Side-chain preferences of a nanobody interface with CutA

A proline in a loop just beyond the end of a helix marks the site considered here on the divalent-cation tolerance protein CutA from Pseudomonadota. Around it lie main-chain polar groups, aromatic rings and charged side chains. The structures and binding outcomes that follow all come from computation, and none has been measured.

The target sequence is: MAVIAVLTNLPDSETAFNLAREVVHLRLAACANVLAPATSFYRWEGREEQATEVPVLIKSTPECYVRLESAIRKLHPYSLPEIIAWPLEGSPAYLRWVEQECQPEGAAVPKP

The starting nanobody sequence is: QVQLVESGGGLVQAGGSLRLSCAASGYTDSIWRMGWFRQAPGKEREGVAAMYAEVDYALYADSVKGRFTISRDKGKNTVYLQMDSLKPEDTATYYCAAILRTGGRKSEIQWGQGTQVTVSS

This is the structural model for those sequences.
């Protein structure tokens, strides 16, 4: 089985924490790391822009990806959020844990 | 453009309950979150509770956790705030708010007109 990393950038820590918490809660990810703030440089609608963003690094599986992407879009305040993914290699025990924690059907778990 | 209509405020004794509702109309596809802010006289407007439009995930201010519950009508852009165990400190004007996705990296807040909640001791 394969494991993937998924990266998305949020405008602030509150939004990043909420997204990270929810994708793990839904079992669409095994882990989500909220990283240190980054400075993003980009063009949007013909303008060069710069913003401070909070990266979220997500460990998941290809089987969860479509549902994970959908959840990220719903939790993200941008109309075109950055959502990129790549395959991971790593320690077999860790990768196995990621596979075990992710549920491709996306379990609906009641919130406390 | 989104229009918000609140209802459900009033006067209640401490320990009592009230339920606020807020219905959104217009271009509601842009709504990212809906929820409630409140403002007491002489104080800044503060967030109370919010719910994502498309995910079953609710957010609460620490001061209201366990007492207030936000919920959403499955079929429409209506949110409700059930306020239980009310305290005099909860006295404020409560504003419905919709946070809208805009192009790029900006958000806009659409406000309702507000409804008064008064909790007497």
């Amino acid at each position: 089985m394969a494991v993937i990393a998924v990266l998305t950038n949020l405008p602030d820590s509150e939004t990043a924490f909420n997204l990270a918490r929810e994708v793990v809660h839904l079992r669409l990810a095994a882990c989500a790391n909220v990283l240190a703030p980054a400075t993003s440089f980009y063009r949007w609608e013909g303008r060069e822009e710069q913003a401070t963003e909070v990266p979220v690094l997500i460990k998941s599986t290809p089987e969860c990806y479509v549902r994970l992407e959908s959840a990220i879009r719903k939790l993200h305040p941008y109309s075109l959020p950055e959502i990129i993914a790549w395959p991971l290699e790593g320690s077999p025990a860790y990768l196995r844990w990621v596979e075990q924690e992710c549920q491709p059907e996306g379990a609906a778990v009641p919130k406390p | 453009q989104v229009q918000l209509v609140e209802s459900g405020g009033g006067l209640v004794q401490a320990g009592g309950s009230l339920r606020l509702s807020c219905a959104a109309s217009g271009y509601t596809d842009s709504i990212w979150r809906m929820g409630w802010f409140r403002q007491a006289p002489g104080k800044e407007r503060e967030g109370v509770a919010a719910m994502y439009a498309e995910v079953d995930y609710a957010l609460y201010a620490d001061s209201v956790k366990g007492r207030f519950t936000i919920s959403r009508d499955k079929g429409k852009n209506t949110v409700y705030l059930q306020m239980d165990s009310l305290k005099p400190e909860d006295t404020a004007t409560y504003y419905c708010a919709a946070i809208l996705r805009t192009g790029g990296r900006k958000s806009e807040i659409q406000w309702g007109q507000g409804t008064q909640v008064t909790v007497s001791s």

Numbering is sequential along each chain and follows no antibody scheme. Initially, the binder's Trp32 in CDR1 and Arg101 in CDR3 both lie against that proline, Pro77, while CDR2 meets the helices carrying target Asn18 and Leu75. Binder Arg33 and Arg105 form salt bridges with target Glu14 and Glu53, respectively. Each candidate is made from the best design so far, called the parent, and compared with it.

The candidate V55L/Y57L, altered in CDR2, is a better predicted binder than the starting design. Leu55 rests on target Lys74 and Leu75, as valine does. Leu57 gives up the tyrosine's hydrogen bonds to target Asn18 and Arg21 but stays against Glu22. Binder Leu59 now meets Asn18, and binder Trp32 gains a hydrogen bond to the Lys74 backbone. The leucines may fit the helices more comfortably, although neither can be credited alone. Both are carried forward.

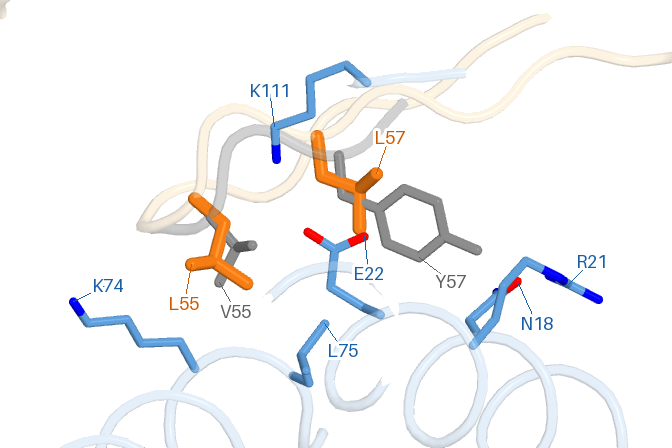
V55L/Y57L near target Asn18, Arg21, Glu22, Lys74 and Leu75, with old side chains in gray, new ones in orange and target residues in blue. Only one of the repeated predictions is pictured each time, with dashes for its possible hydrogen bonds; the text follows the consensus of the predictions, so the two can differ.

With W32N/K106V, predicted binding is reduced. The parent's Trp32 spreads across target Thr15, Leu75, His76 and Pro77 and hydrogen-bonds to the backbone of Lys74 and His76. Asparagine retains only the Lys74 bond and the Pro77 contact, and the binder's Arg33 salt bridge also disappears. CDR3 position 106 only grazes the target with either side chain, so losing the broad indole is the likelier cause, though it is not isolated.

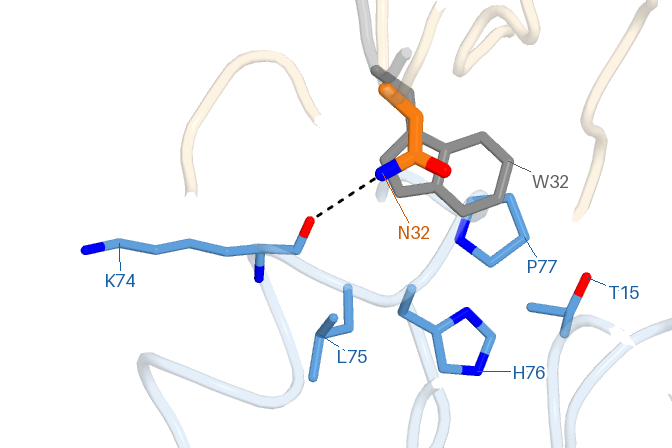
W32N beside target Thr15, Lys74, Leu75, His76 and Pro77.

L55P is expected to hurt binding severely. Proline keeps the leucine's contact with target Leu75 but not with Lys74, and binder Leu57 leaves target Glu22. Because proline restricts the backbone and lacks an amide hydrogen, it may distort this stretch of CDR2.

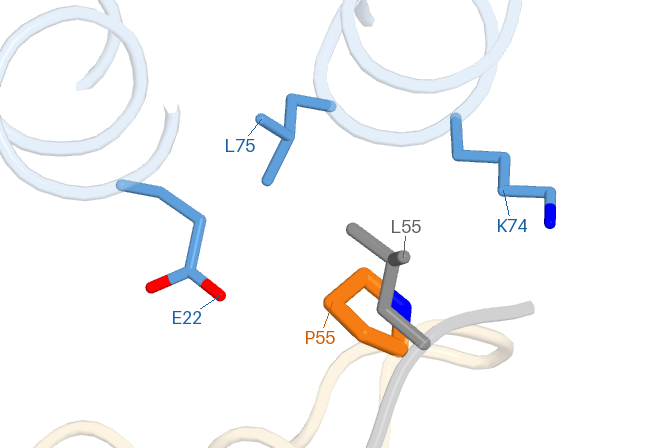
L55P with target Glu22, Lys74 and Leu75.

The CDR3 pair G104P/R105K leaves predicted binding essentially unchanged, and the parent is kept. Gly104's hydrogen bonds with target Ser79 and Leu80 give way to proline packing against Trp44 and Leu80, while binder Gly103 takes over the bonding to Ser79. Lys105 preserves the arginine's contacts with target Tyr42 and Tyr78 and its salt bridge to Glu53. Gains and losses plausibly balance.

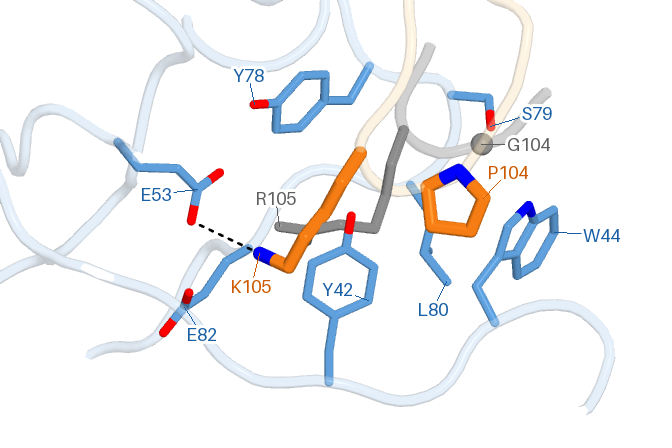
G104P/R105K among target Tyr42, Trp44, Glu53, Tyr78, Ser79 and Leu80.

L59R, in CDR2, gives a far poorer predicted binder. Where leucine leans on target Asn18, arginine hydrogen-bonds to it, but also brings a positive charge close to target Arg21. The salt bridge from binder Arg33 is lost, as are some CDR3 contacts with target Ser79 and Leu80. Repulsion probably outweighs the new bond.

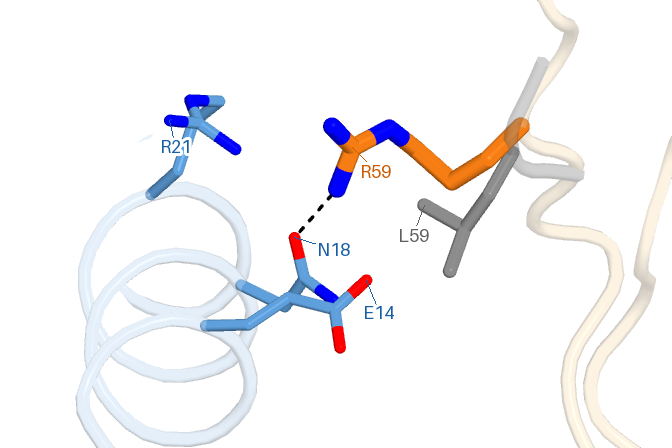
L59R near target Glu14, Asn18 and Arg21.

Predicted binding is reduced by G103L/R105S. Leu103 lies against target Trp44 in place of the glycine's backbone hydrogen bond. Ser105 still meets target Tyr78 but lacks the arginine's reach to Tyr42, Trp44 and Glu53. The backbone pairing of CDR3 also shifts from Gly104 towards Thr102. Either the missing salt bridge or the rearranged loop could be responsible.

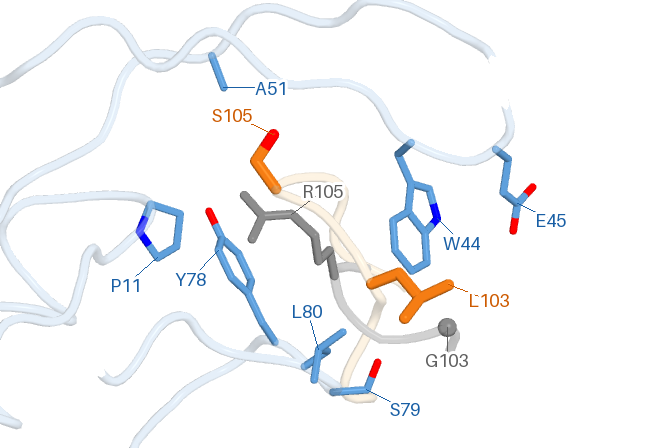
G103L/R105S, with the old binder laid onto the new pose, near target Trp44, Tyr78, Ser79 and Leu80.

The replacement R101Y greatly reduces predicted binding. In the parent, Arg101 hydrogen-bonds to the backbone of target Arg73, Lys74 and His76 and runs along Pro77, Tyr78 and Ser79. Tyrosine keeps only the Pro77 contact, and binder Gly104 loses its hydrogen bonds as Thr102 forms others. Carbonyls at the end of a helix suit a positive hydrogen-bond donor, a role that a neutral ring is unlikely to fill.

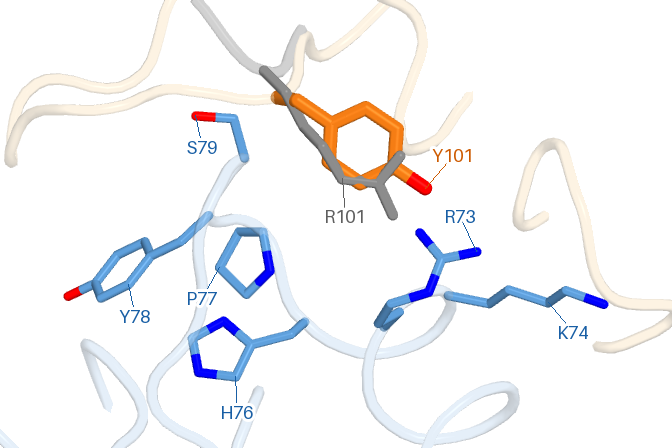
R101Y beside target Arg73, Lys74 and His76 through Ser79.

R101K yields a poorer predicted binder. Lysine keeps the charge and the bonds to the backbone of target Arg73 and His76, but loses the Lys74 bond and the Ser79 contact. Charge alone thus seems insufficient, and the flat guanidinium of arginine may match this site better than a compact amine.

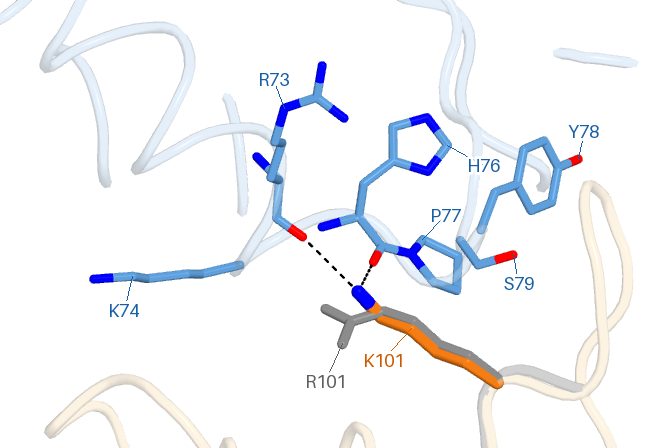
R101K with target Arg73, Lys74, His76, Pro77, Tyr78 and Ser79.

With S107F, in CDR3, predicted binding is improved. Serine scarcely reaches target Pro77, whereas phenylalanine settles against Pro11, Pro77 and Tyr78. Proline and tyrosine rings are good partners for an aromatic side chain, and covering them apparently outweighs losses nearby, including the bond from binder Arg101 to target Lys74. Binder Gly103 meanwhile switches its hydrogen bond from target Trp44 to Ser79. This candidate becomes the parent.

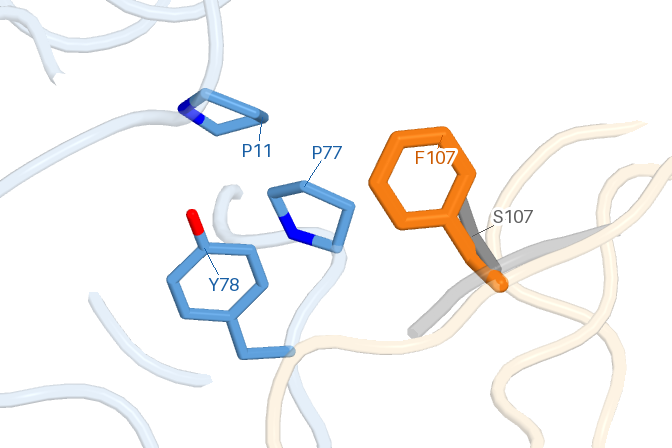
S107F beside target Pro11, Pro77 and Tyr78.

L55F is expected to hurt binding. The ring retains the leucine's contacts with target Lys74 and Leu75 and extends to Glu22, Leu26 and Ala71. That wider footprint does not explain the result, although a bulky, rigid group may be awkward to accommodate between the helices.

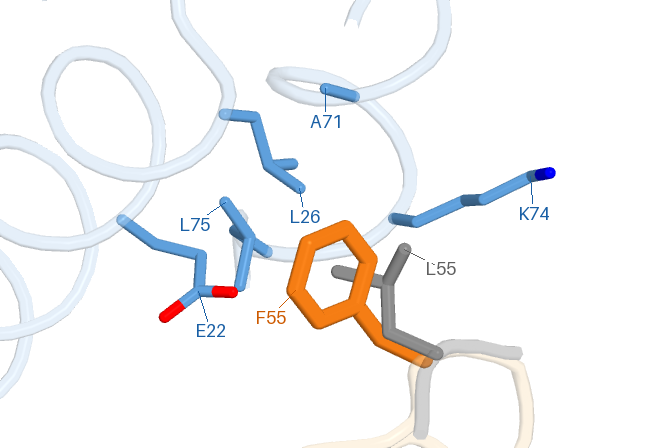
L55F among target Glu22, Leu26, Ala71, Lys74 and Leu75.

The CDR2 candidate E54Y is a poorer predicted binder than its parent. Both side chains lie against target Lys74, while elsewhere binder Trp32 loses touch with target Thr15. Glutamate may offer a useful attraction to the lysine, even though no salt bridge is modelled.

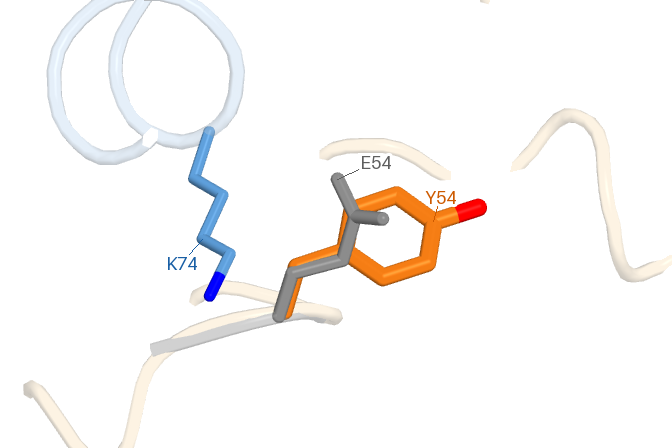
E54Y next to target Lys74.

For T102D, in CDR3, predicted binding is reduced. Threonine and aspartate alike only brush target Ser79, so the local contacts offer little explanation. Binder Phe107 does lose its contact with target Tyr78, which suggests an indirect effect on the loop.

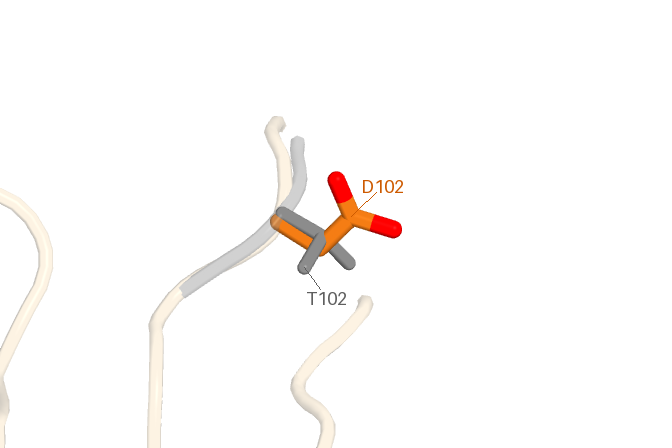
T102D, with no target residue close enough to be drawn.

Combining E54L/T102N produces a much poorer predicted binder. Leu54 remains against target Lys74 without the glutamate's charge, and Asn102 has no persistent contact where threonine skims target Ser79. The bond from binder Gly103 to Ser79 also goes. The result fits a preference for an acid at position 54, but the two replacements cannot be separated.

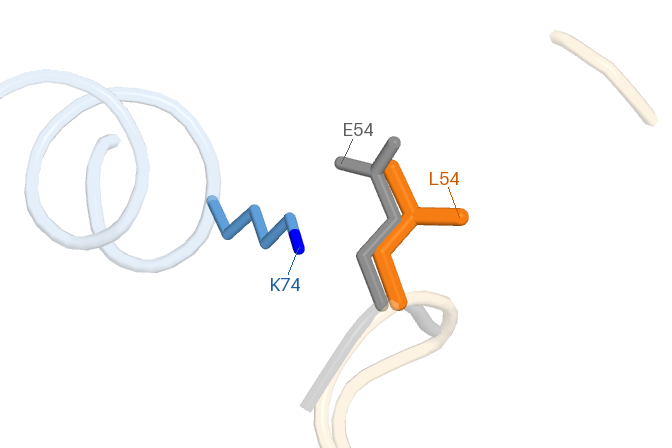
E54L next to target Lys74.

R101S is expected to hurt binding greatly. Serine hydrogen-bonds to the backbone of target Pro77, but forfeits the arginine's bonds to Arg73 and His76 and its packing along Pro77 and Tyr78. It is presumably too short to reach the helix end, which tyrosine also fails to engage.

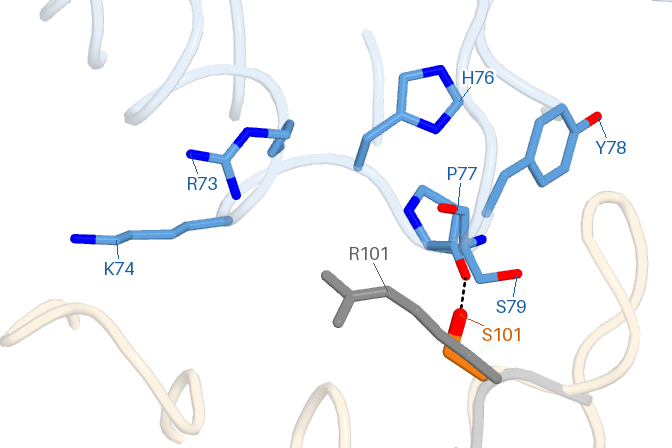
R101S near target Arg73, Lys74 and His76 through Ser79.

With L55V/F107Y, predicted binding is about the same, and the parent stands. Val55 keeps target Lys74 but loses Leu75, while Tyr107 covers target Pro11, Pro77 and Tyr78 just as phenylalanine does. Both conservative replacements appear tolerated, unless opposing effects cancel.

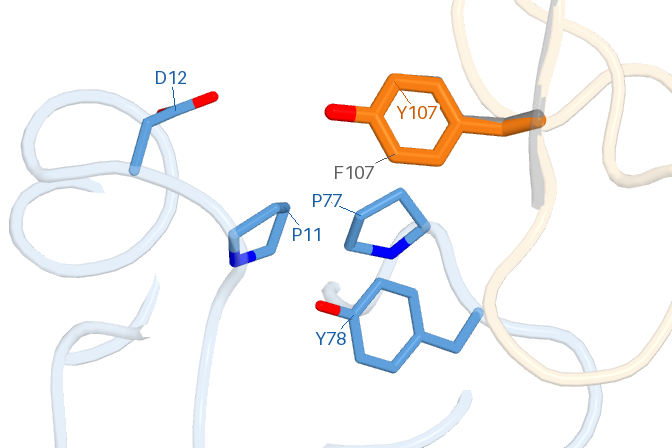
F107Y beside target Pro11, Pro77 and Tyr78.

Y52E, in CDR2, sharply reduces predicted binding. The parent's Tyr52 sits against target Leu75, but the glutamate candidate cannot be placed reliably on CutA, so its contacts are unknown. Putting a charge where a ring covers a nonpolar side chain is a plausible cause.

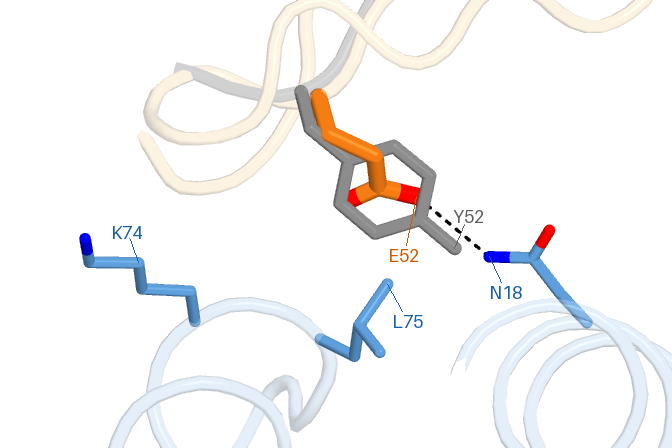
Y52E with target Asn18, Lys74 and Leu75.

The candidate R105L is a poorer predicted binder. Leucine maintains the arginine's contacts with target Tyr42 and Tyr78 but cannot pair with Glu53, and binder Gly103 loses its bond to target Ser79. Together with the earlier lysine and serine candidates, this suggests that position 105 benefits from a positive charge on a long side chain.

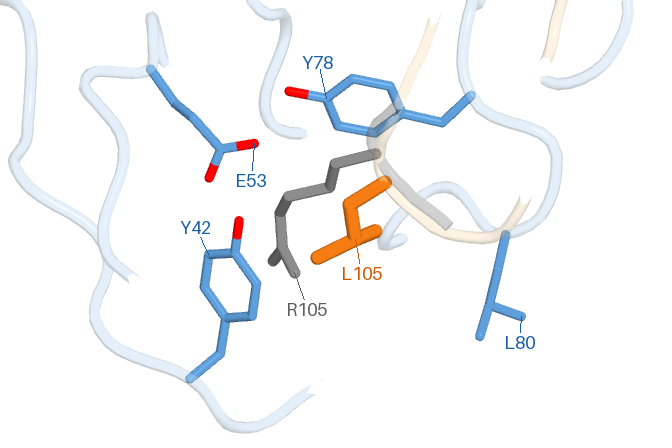
R105L among target Tyr42, Glu53, Tyr78 and Leu80.

Predicted binding falls steeply with L59V/R101P. Val59 only skims target Glu14 and Asn18, where leucine rests on Asn18. Pro101 meets target Ser79 but loses the arginine's hydrogen bonds and packing, and binder Gly103, Gly104 and Phe107 lose contacts too. The other results at position 101 make proline the likelier cause, though valine may contribute.

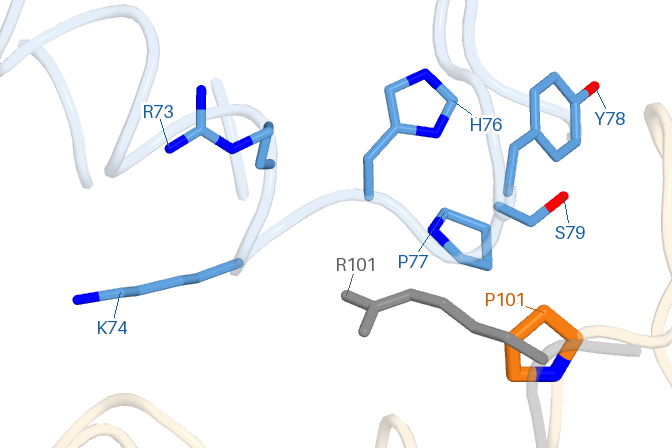
R101P beside target Arg73, Lys74 and His76 through Ser79.

The best design overall carries V55L/Y57L/S107F. It is a far better predicted binder than the starting nanobody, and its interface is modelled with confidence.

Its sequence is: QVQLVESGGGLVQAGGSLRLSCAASGYTDSIWRMGWFRQAPGKEREGVAAMYAELDLALYADSVKGRFTISRDKGKNTVYLQMDSLKPEDTATYYCAAILRTGGRKFEIQWGQGTQVTVSS

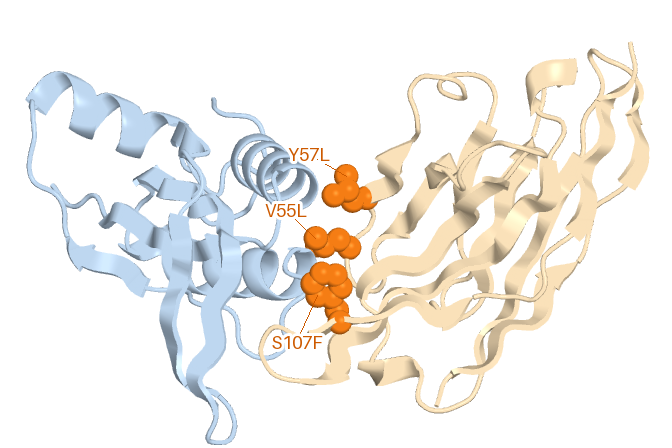
The whole final complex, with the target in pale blue, the binder in pale orange and the side chains that differ from the start as orange spheres.

Taken together, the predictions favor a binder that surrounds target Pro77, with arginine at 101 bonding to the backbone at the helix end, an aromatic ring at 107 reaching target Pro11 and Tyr78, and probably tryptophan at 32. They also favor a long, positive side chain at 105 that lies along target Tyr42 and Tyr78 and pairs with Glu53. In CDR2 the preferred arrangement is tyrosine at 52 against target Leu75, glutamate at 54 beside target Lys74, and moderately sized aliphatic residues at 55, 57 and 59.

The predictions argue against replacing binder Arg101, even with lysine, against a positive charge at 59 near target Arg21, against an acid at 52 or 102, and against proline or phenylalanine at 55. Added contact is not enough in itself: phenylalanine widens the footprint at both 55 and 107, yet is expected to help only at 107, where it meets the target's proline and tyrosine rings.